# Substitutions in a minibinder against an Actinomycetes monooxygenase

Target, a monooxygenase from Actinomycetes: MTLLQVNYERALPHDDEEQATALRHAAQAISGLPGLIWKIWLYDDDAHVAGGLYLFDSEANARRWGDGPMETALGSHPGIGRIDKRYFAVDAELSAVTGAQPTLAPAPLAARSGGS

Starting minibinder: SLEELEAEFRRETAGNEGLRAFYEEQRRAAERRGSRAAVRRALLSYVEAFLPDREDFARAIRELEQ

Co-folded model of the target and the binder:
Amino acid sequence: MTLLQVNYERALPHDDEEQATALRHAAQAISGLPGLIWKIWLYDDDAHVAGGLYLFDSEANARRWGDGPMETALGSHPGIGRIDKRYFAVDAELSAVTGAQPTLAPAPLAARSGGS
Amino acid sequence: SLEELEAEFRRETAGNEGLRAFYEEQRRAAERRGSRAAVRRALLSYVEAFLPDREDFARAIRELEQ
């Protein structure tokens, strides 16, 4: 399993109405990405940073989204600046010791995007 | 043509209203820049991300000259 960590500069606050509507549509679309298990959406309005933690079933599926398509879609929105991304393998054994489900990343959040 | 390929994308993704809305927002943004090339890039990006099994589709989009 592969975790894609994305951080990017974002000028508008998380609750900007037009941005929030676009992000809801993005969330609905992203929920259908091949191989996506879940995404946790993150923001820090004071720092003008937003981002997310994507858990994919494979590196190939993570890179298919993260290496081009994600950057193109994100960069088309107003107020979006530098995008930083990293790919991580998940340490399943250590993650289990700290209470992660077999399918969950070691990310600090236990919540599942898209819910089930 | 670009229009025909867009119609195909809309058919392939008809069951995902969020994806449709996400694409149309990006397409409108690209269209405001006044460039069919920007619209083509948006469509290609979405096919690559959401329809990875359709390499024939992605290739057809890349081969458009406009």
């Amino acid at each position: 399993m592969t975790l894609l960590q994305v951080n990017y500069e974002r000028a508008l606050p998380h609750d900007d109405e037009e941005q929030a509507t676009a992000l809801r549509h993005a969330a609905q679309a992203i929920s259908g990405l091949p191989g996506l298990i879940w995404k946790i959406w993150l923001y820090d309005d004071d720092a003008h940073v937003a981002g997310g933690l994507y858990l994919f079933d494979s590196e190939a599926n993570a890179r298919r989204w993260g290496d081009g398509p994600m950057e193109t879609a994100l960069g088309s929105h107003p107020g979006i600046g530098r995008i930083d991304k990293r790919y991580f393998a998940v340490d399943a054994e250590l993650s289990a010791v700290t209470g992660a489900q077999p399918t969950l990343a070691p990310a600090p959040l236990a919540a599942r995007s898209g819910g089930s | 043509s670009l229009e025909e390929l867009e119609a195909e994308f809309r058919r392939e993704t008809a069951g995902n209203e969020g994806l449709r809305a996400f694409y149309e927002e990006q397409r409108r943004a690209a269209e405001r820049r006044g460039s069919r090339a920007a619209v083509r890039r948006a469509l290609l990006s979405y096919v690559e991300a959401f329809l990875p099994d359709r390499e024939d589709f992605a290739r057809a989009i890349r081969e458009l000259e406009q």

All structures and outcomes described here are predicted rather than measured, and real binding may differ.

## 1. Gln26Glu/Ala49Leu

Relative to the starting design, which is the first baseline, Gln26Glu/Ala49Leu is predicted to weaken the association with the target. The binder gains a negative charge on helix 2 and bulk on helix 3. Neither design can be placed reliably on the target, so no contact explains the difference.

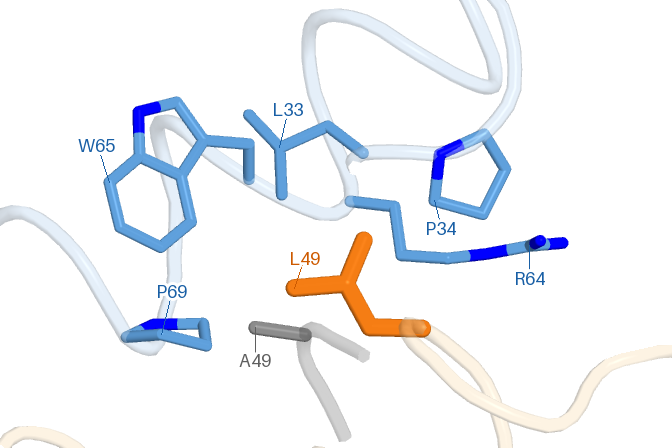
Ala49Leu, with the old side chain in gray and the new one in orange, near target Leu33, Trp65 and Pro69 in blue. Only one of the repeated predictions is pictured each time, with dashes for its possible hydrogen bonds; the text follows the consensus of the predictions, so the two can differ.

## 2. Leu19Tyr/Glu25Met/Phe50Trp

The predicted affinity conferred by Leu19Tyr/Glu25Met/Phe50Trp trails that of the baseline. Two hydrophobic binder residues become larger and an acidic one becomes nonpolar, but the binding mode remains uncertain and the cause cannot be traced. The starting design is retained.

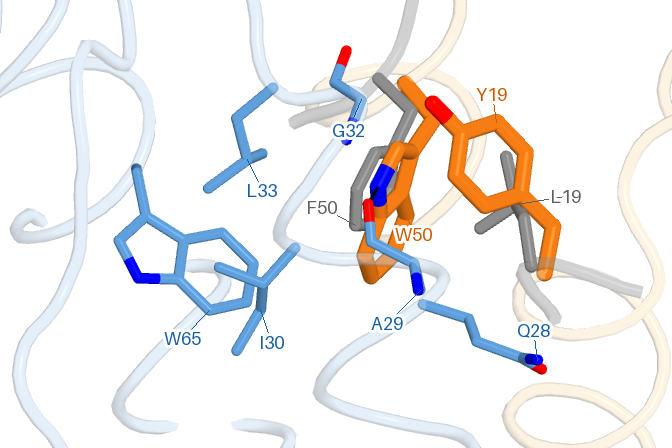
Phe50Trp and Leu19Tyr with target Gln28, Ala29, Leu33 and Trp65.

## 3. Glu25Ile/Arg33Lys

Given Glu25Ile/Arg33Lys, the binder is expected to bind the target better. A defined complex emerges, with binder Leu19, Phe22 and Ala49 against a patch that includes target Ala29, Trp65 and Pro69. Neither new residue, both on helix 2, makes a consistent contact, so direct interactions do not explain the gain. This mutant becomes the baseline.

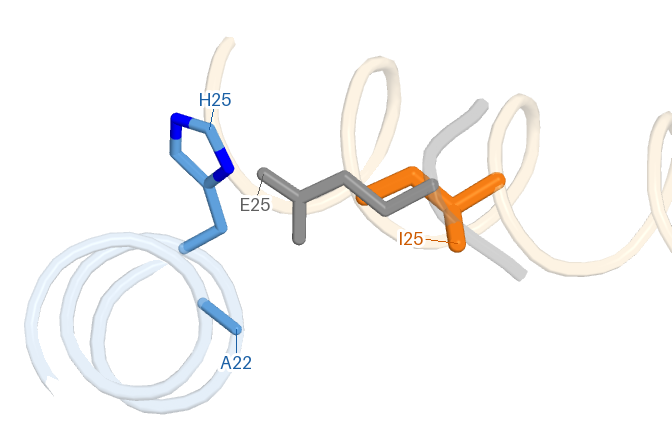
Glu25Ile with target Ala22 and His25.

## 4. Leu19Phe/Phe22Tyr/Ala49Val

Compared with the baseline, Leu19Phe/Phe22Tyr/Ala49Val greatly weakens the modelled association. In the baseline, binder Leu19 rests on target Ala29, Phe22 sits among target Ala26, Ala29, Trp65 and Ala73, and Ala49 lies against target Trp65 and Pro69. With all three enlarged, the complex is no longer well defined. Crowding or burial of the tyrosine hydroxyl could be responsible.

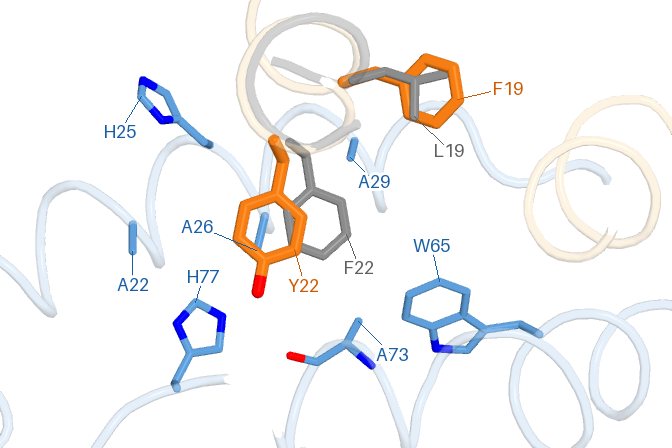
Phe22Tyr and Leu19Phe, overlaid on the earlier pose, with target Ala26, Ala29, Trp65 and Ala73.

## 5. Lys33Arg/Ala42Val/Tyr46Asn

The computed affinity conferred by Lys33Arg/Ala42Val/Tyr46Asn far exceeds that of the baseline. On binder helix 3, Asn46 gives up the tyrosine's contact with target Pro69 and Val42 grazes target Thr72. The restored Arg33 just reaches target Gly75.

Elsewhere, binder Ile25 now meets target Ala22, and binder Gln26 and Ala29 meet target Ser76. Binder Asn16 and Gly18 lose their hydrogen bonds to target Gln28, and binder Phe50 leaves target Gly32. Removing the bulky tyrosine may let helix 2 settle along the target, although that substitution is not tested alone. All three are carried forward.

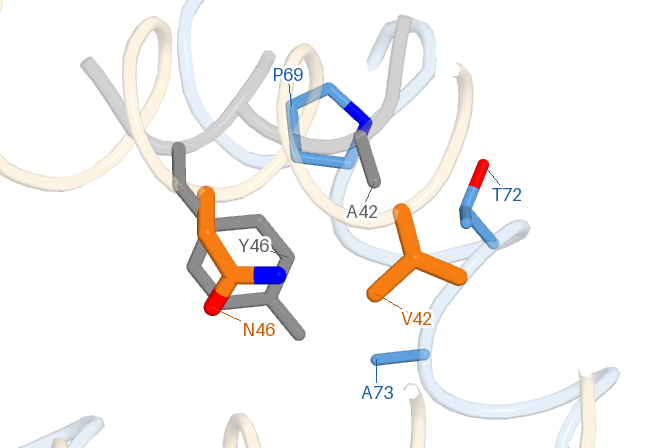
Tyr46Asn and Ala42Val with target Pro69, Thr72 and Ala73.

## 6. Ala21Thr/Phe22His

With Ala21Thr/Phe22His, the binder is predicted to bind worse. Binder Thr21 keeps the alanine's contact with target His25. Binder His22 still touches target Ala26 and Ala29 but no longer reaches target Trp65 or Ala73, suggesting that a smaller, more polar ring fills this hydrophobic site poorly.

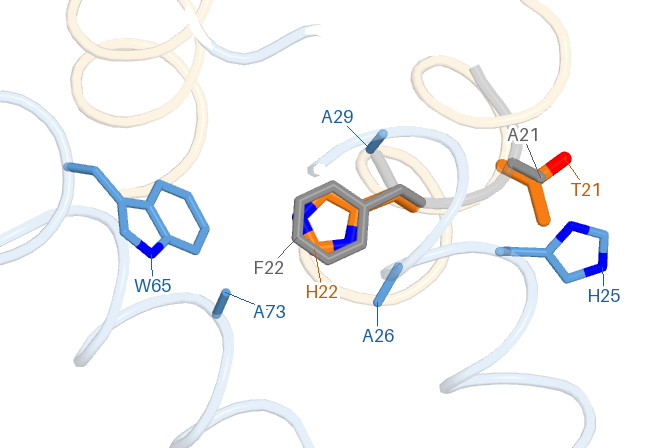
Phe22His and Ala21Thr with target His25, Ala26, Ala29, Trp65 and Ala73.

## 7. Gln26Met/Ala49Thr/Gln66Arg

Relative to the baseline, Gln26Met/Ala49Thr/Gln66Arg sharply weakens the predicted association. Before the change, binder Gln26 lies against target Ala73 and Ser76, while the binder's terminal Gln66 has no stable contact. The mutant cannot be placed reliably. A branched, polar threonine may fit badly where binder Ala49 meets target Trp65 and Pro69.

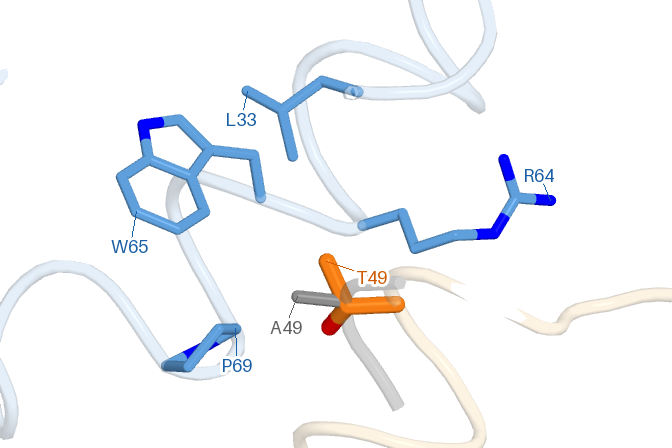
Ala49Thr with target Leu33, Arg64, Trp65 and Pro69.

## 8. Phe22Leu/Ala29Thr/Glu48Arg

The modelled affinity of Phe22Leu/Ala29Thr/Glu48Arg falls far below that of the baseline. Binder Leu22 only brushes target Ala26, Ala29 and His77, and binder Ser45 loses target Pro69. Binder Arg48, like the glutamate, hardly engages target Arg64. New hydrogen bonds, from binder Thr29 to the backbone of target Ser76 and from the backbone of binder Gly18 to target Gln28, apparently cannot make up for the lost aromatic packing.

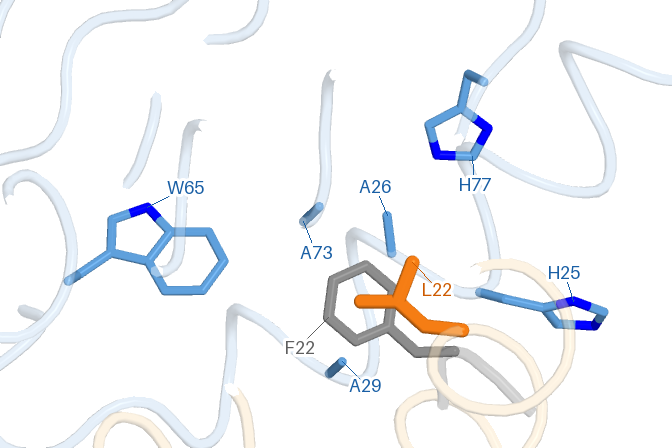
Phe22Leu with target Ala26, Ala29, Trp65 and His77.

## 9. Asn16Asp/Gln26Ile/Glu65Leu

A binder carrying Asn16Asp/Gln26Ile/Glu65Leu is expected to bind much worse. Its position on the target becomes uncertain. The binder's loop residues Asn16 and Glu65 have no persistent contacts in the baseline, so branched isoleucine beside target Ala73 and Ser76 is a plausible cause, though indirect loop effects are possible.

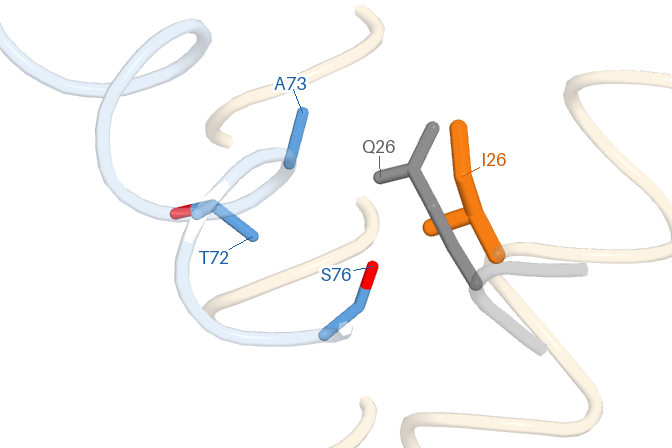
Gln26Ile, overlaid on the earlier pose, with target Thr72, Ala73 and Ser76.

## 10. Leu19Phe/Gln26Tyr/Arg41Leu

Against the baseline, Leu19Phe/Gln26Tyr/Arg41Leu greatly weakens the computed association. No dependable complex remains. Binder Arg41 only skims target Thr72 in the baseline, whereas binder Leu19 and Gln26 sit directly against small target side chains, where there may be little room for aromatic rings.

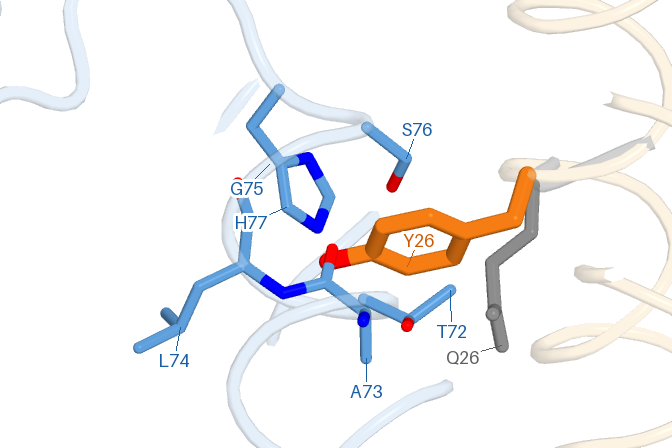
Gln26Tyr, overlaid on the earlier pose, with target Thr72, Ala73, Ser76 and His77.

## 11. Thr13Ile/Asp53Glu/Phe57Leu

The predicted affinity conferred by Thr13Ile/Asp53Glu/Phe57Leu exceeds that of the baseline. These binder positions lie in helix 1, a loop and helix 4, respectively, and none contacts the target consistently before or after. The contacts leave the gain unexplained, though an effect on the binder's own fold is possible. This mutant becomes the baseline.

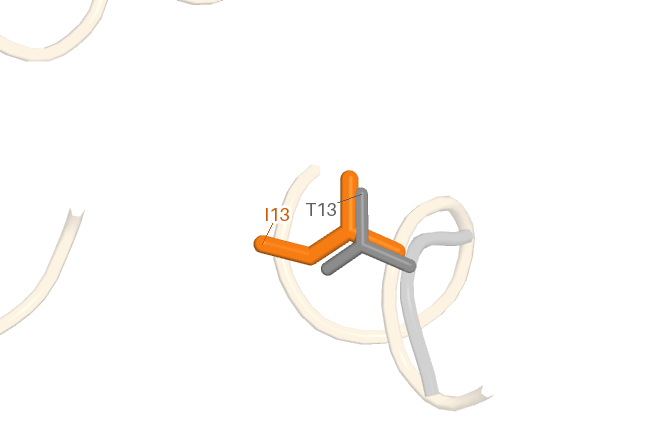
Thr13Ile, with no target residue near enough to be drawn.

## 12. Ile25Tyr/Ser45Tyr/Phe50Trp

If given Ile25Tyr/Ser45Tyr/Phe50Trp, the binder is predicted to bind far worse. In the baseline, binder Ile25 meets target Ala22, Ser45 fits against target Pro69 and Thr72, and Phe50 covers target Ala29, Leu33 and Trp65. The mutant has no clear binding mode, perhaps because the larger side chains hold the helices apart.

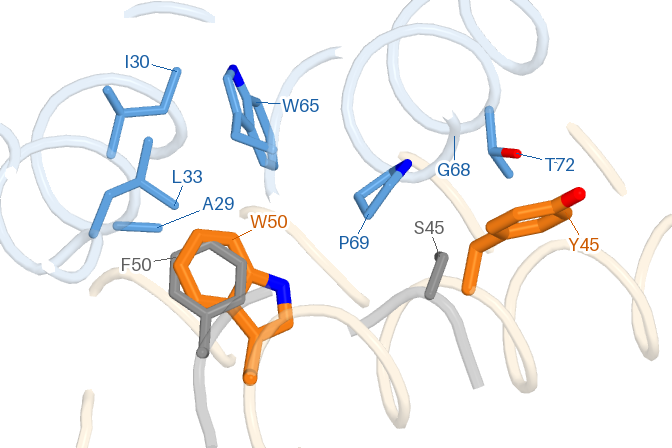
Phe50Trp and Ser45Tyr with target Leu33, Trp65, Pro69 and Thr72.

## 13. Gly18Trp/Phe50Arg/Pro52Ile

Relative to the baseline, Gly18Trp/Phe50Arg/Pro52Ile severely weakens the modelled association. Before substitution, binder Gly18 lightly touches target His25, Gln28 and Ala29, and the binder's loop residue Pro52 rests on target Pro34 and Arg64. The mutant alters both sites, brings a charge to the nonpolar patch under binder Phe50, and loses its defined placement. Any of these changes could contribute.

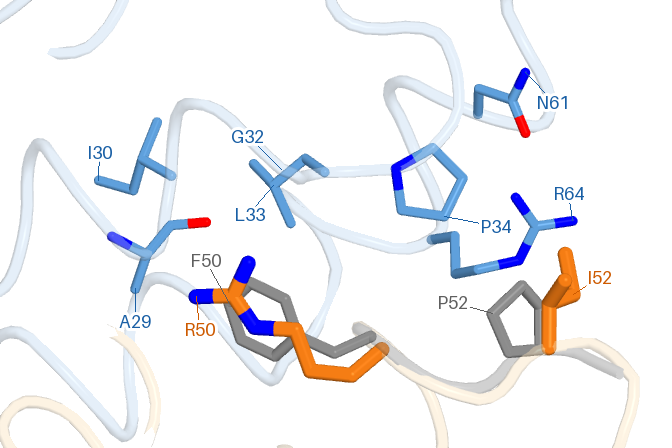
Phe50Arg and Pro52Ile, overlaid on the earlier pose, with target Ala29, Leu33, Pro34 and Arg64.

## 14. Phe22Trp/Ala29Phe/Arg41Lys

The computed affinity conferred by Phe22Trp/Ala29Phe/Arg41Lys roughly equals that of the baseline. Binder Trp22 keeps the phenylalanine's partners, adds target His25 and Ile30, and hydrogen-bonds to target His77. Binder Phe29 extends from target Ser76 to His77 and Pro78, and binder Lys41 settles on target Thr72. Target Ser76 gains a backbone hydrogen bond from binder Arg33 but loses contact with binder Gln26. The broader interface brings no net benefit, and the baseline stands.

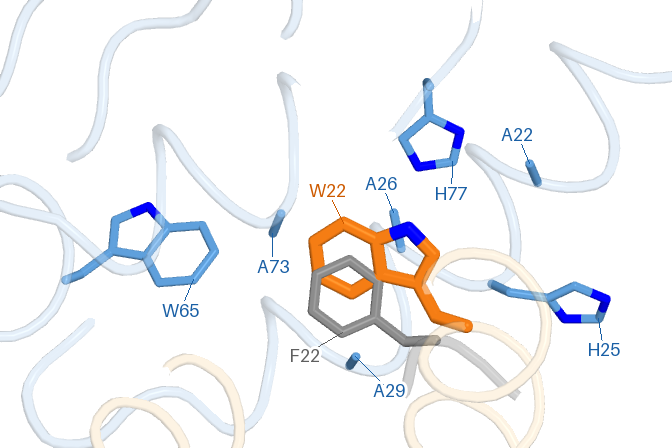
Phe22Trp with target His25, Ala26, Trp65 and His77.

## 15. Ile25Glu/Val39Leu/Val42Ala

With Ile25Glu/Val39Leu/Val42Ala, the binder is expected to bind about as well as before. Binder Glu25 still meets target Ala22 and adds packing and a hydrogen bond with target His25, which may offset the loss of hydrophobicity. Binder Ala42 stays marginal at target Thr72, and binder position 39 still lacks a stable contact. Binder Phe22 gains target His25, while binder Gln26 loses target Ser76. These substitutions are not kept.

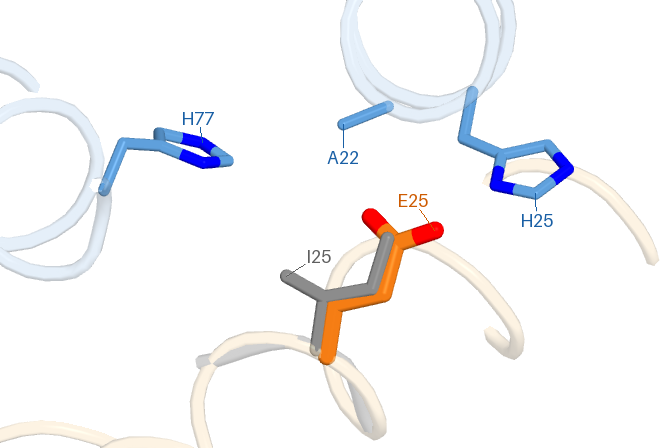
Ile25Glu with target Ala22, His25 and His77.

## 16. Gly18Leu/Glu48Gln/Ala49Pro

Compared with the baseline, Gly18Leu/Glu48Gln/Ala49Pro greatly weakens the predicted association. Binder Leu18 leans on target Gln28, Gln48 hydrogen-bonds to the backbone of target Arg64, and Pro49 retains target Trp65 and Pro69. Binder Ile25 gains target His25, but binder Leu19 loses target Ala29. These contacts scarcely explain so large a decline; proline, lacking an amide hydrogen, may destabilize helix 3.

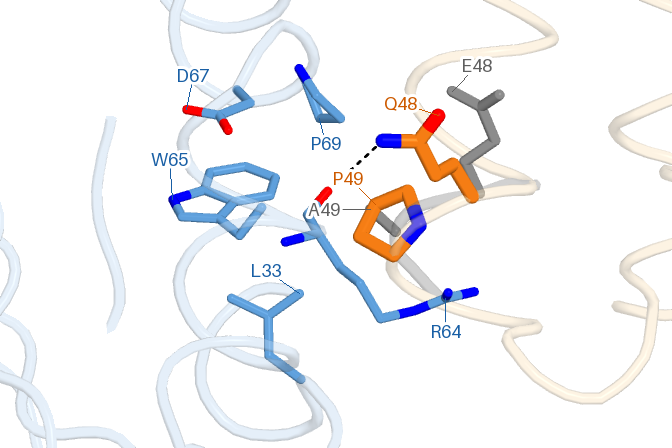
Ala49Pro and Glu48Gln with target Arg64, Trp65 and Pro69.

## 17. Arg41Asn/Phe50Gln

The modelled affinity of Arg41Asn/Phe50Gln trails far behind that of the baseline. The complex becomes poorly defined. Since binder Arg41 makes only glancing contact with target Thr72, the likelier cause is a polar amide replacing the ring that covers target Ala29, Leu33 and Trp65.

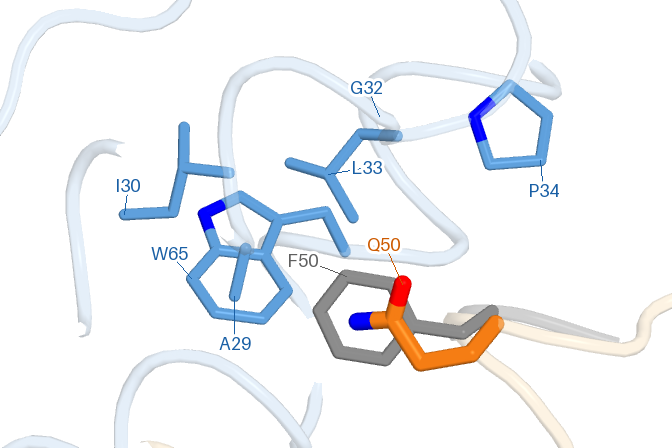
Phe50Gln, overlaid on the earlier pose, with target Ala29, Leu33 and Trp65.

## Final design and the preferences of the target

The best design is mutant 11, which is predicted to bind far better than the start and differs from it by Thr13Ile/Glu25Ile/Ala42Val/Tyr46Asn/Asp53Glu/Phe57Leu.

Final sequence: SLEELEAEFRREIAGNEGLRAFYEIQRRAAERRGSRAAVRRVLLSNVEAFLPEREDLARAIRELEQ

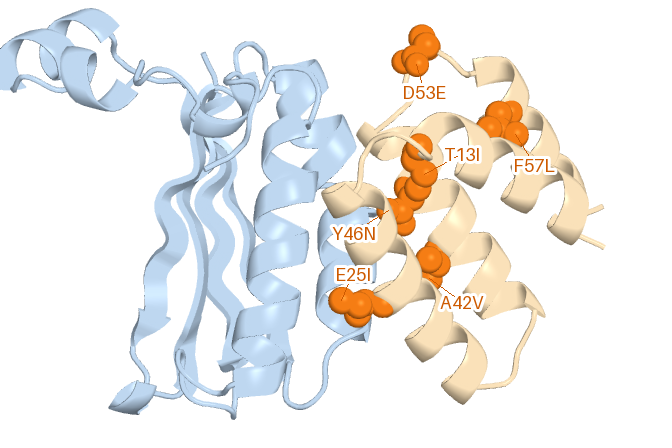
The final complex, with the target in pale blue, the binder in pale orange and side chains that differ from the start as orange spheres.

The predictions favor binder helices 2 and 3 lying closely over the nonpolar surface around target Ala29, Trp65 and Pro69. Because every mutant combines substitutions, preferences at single positions are inferences. Binder position 22 suits a large hydrophobic aromatic, phenylalanine or tryptophan, and position 50 suits phenylalanine. Small residues, Ser45 and Ala49, are favored opposite target Pro69, with asparagine rather than tyrosine at binder position 46. Binder Leu19, Ala21, Ile25, Gln26, Ala29 and Pro52 complete the interface, with positions 25 and 29 tolerating some variation.

The predictions disfavor mutants that enlarge binder Gly18, Leu19, Ser45 or Ala49, replace Gln26 or Phe50, or put histidine, leucine or tyrosine at position 22. Added hydrogen bonds and contacts do not reliably improve predicted binding, and preserving the close hydrophobic fit appears to matter more.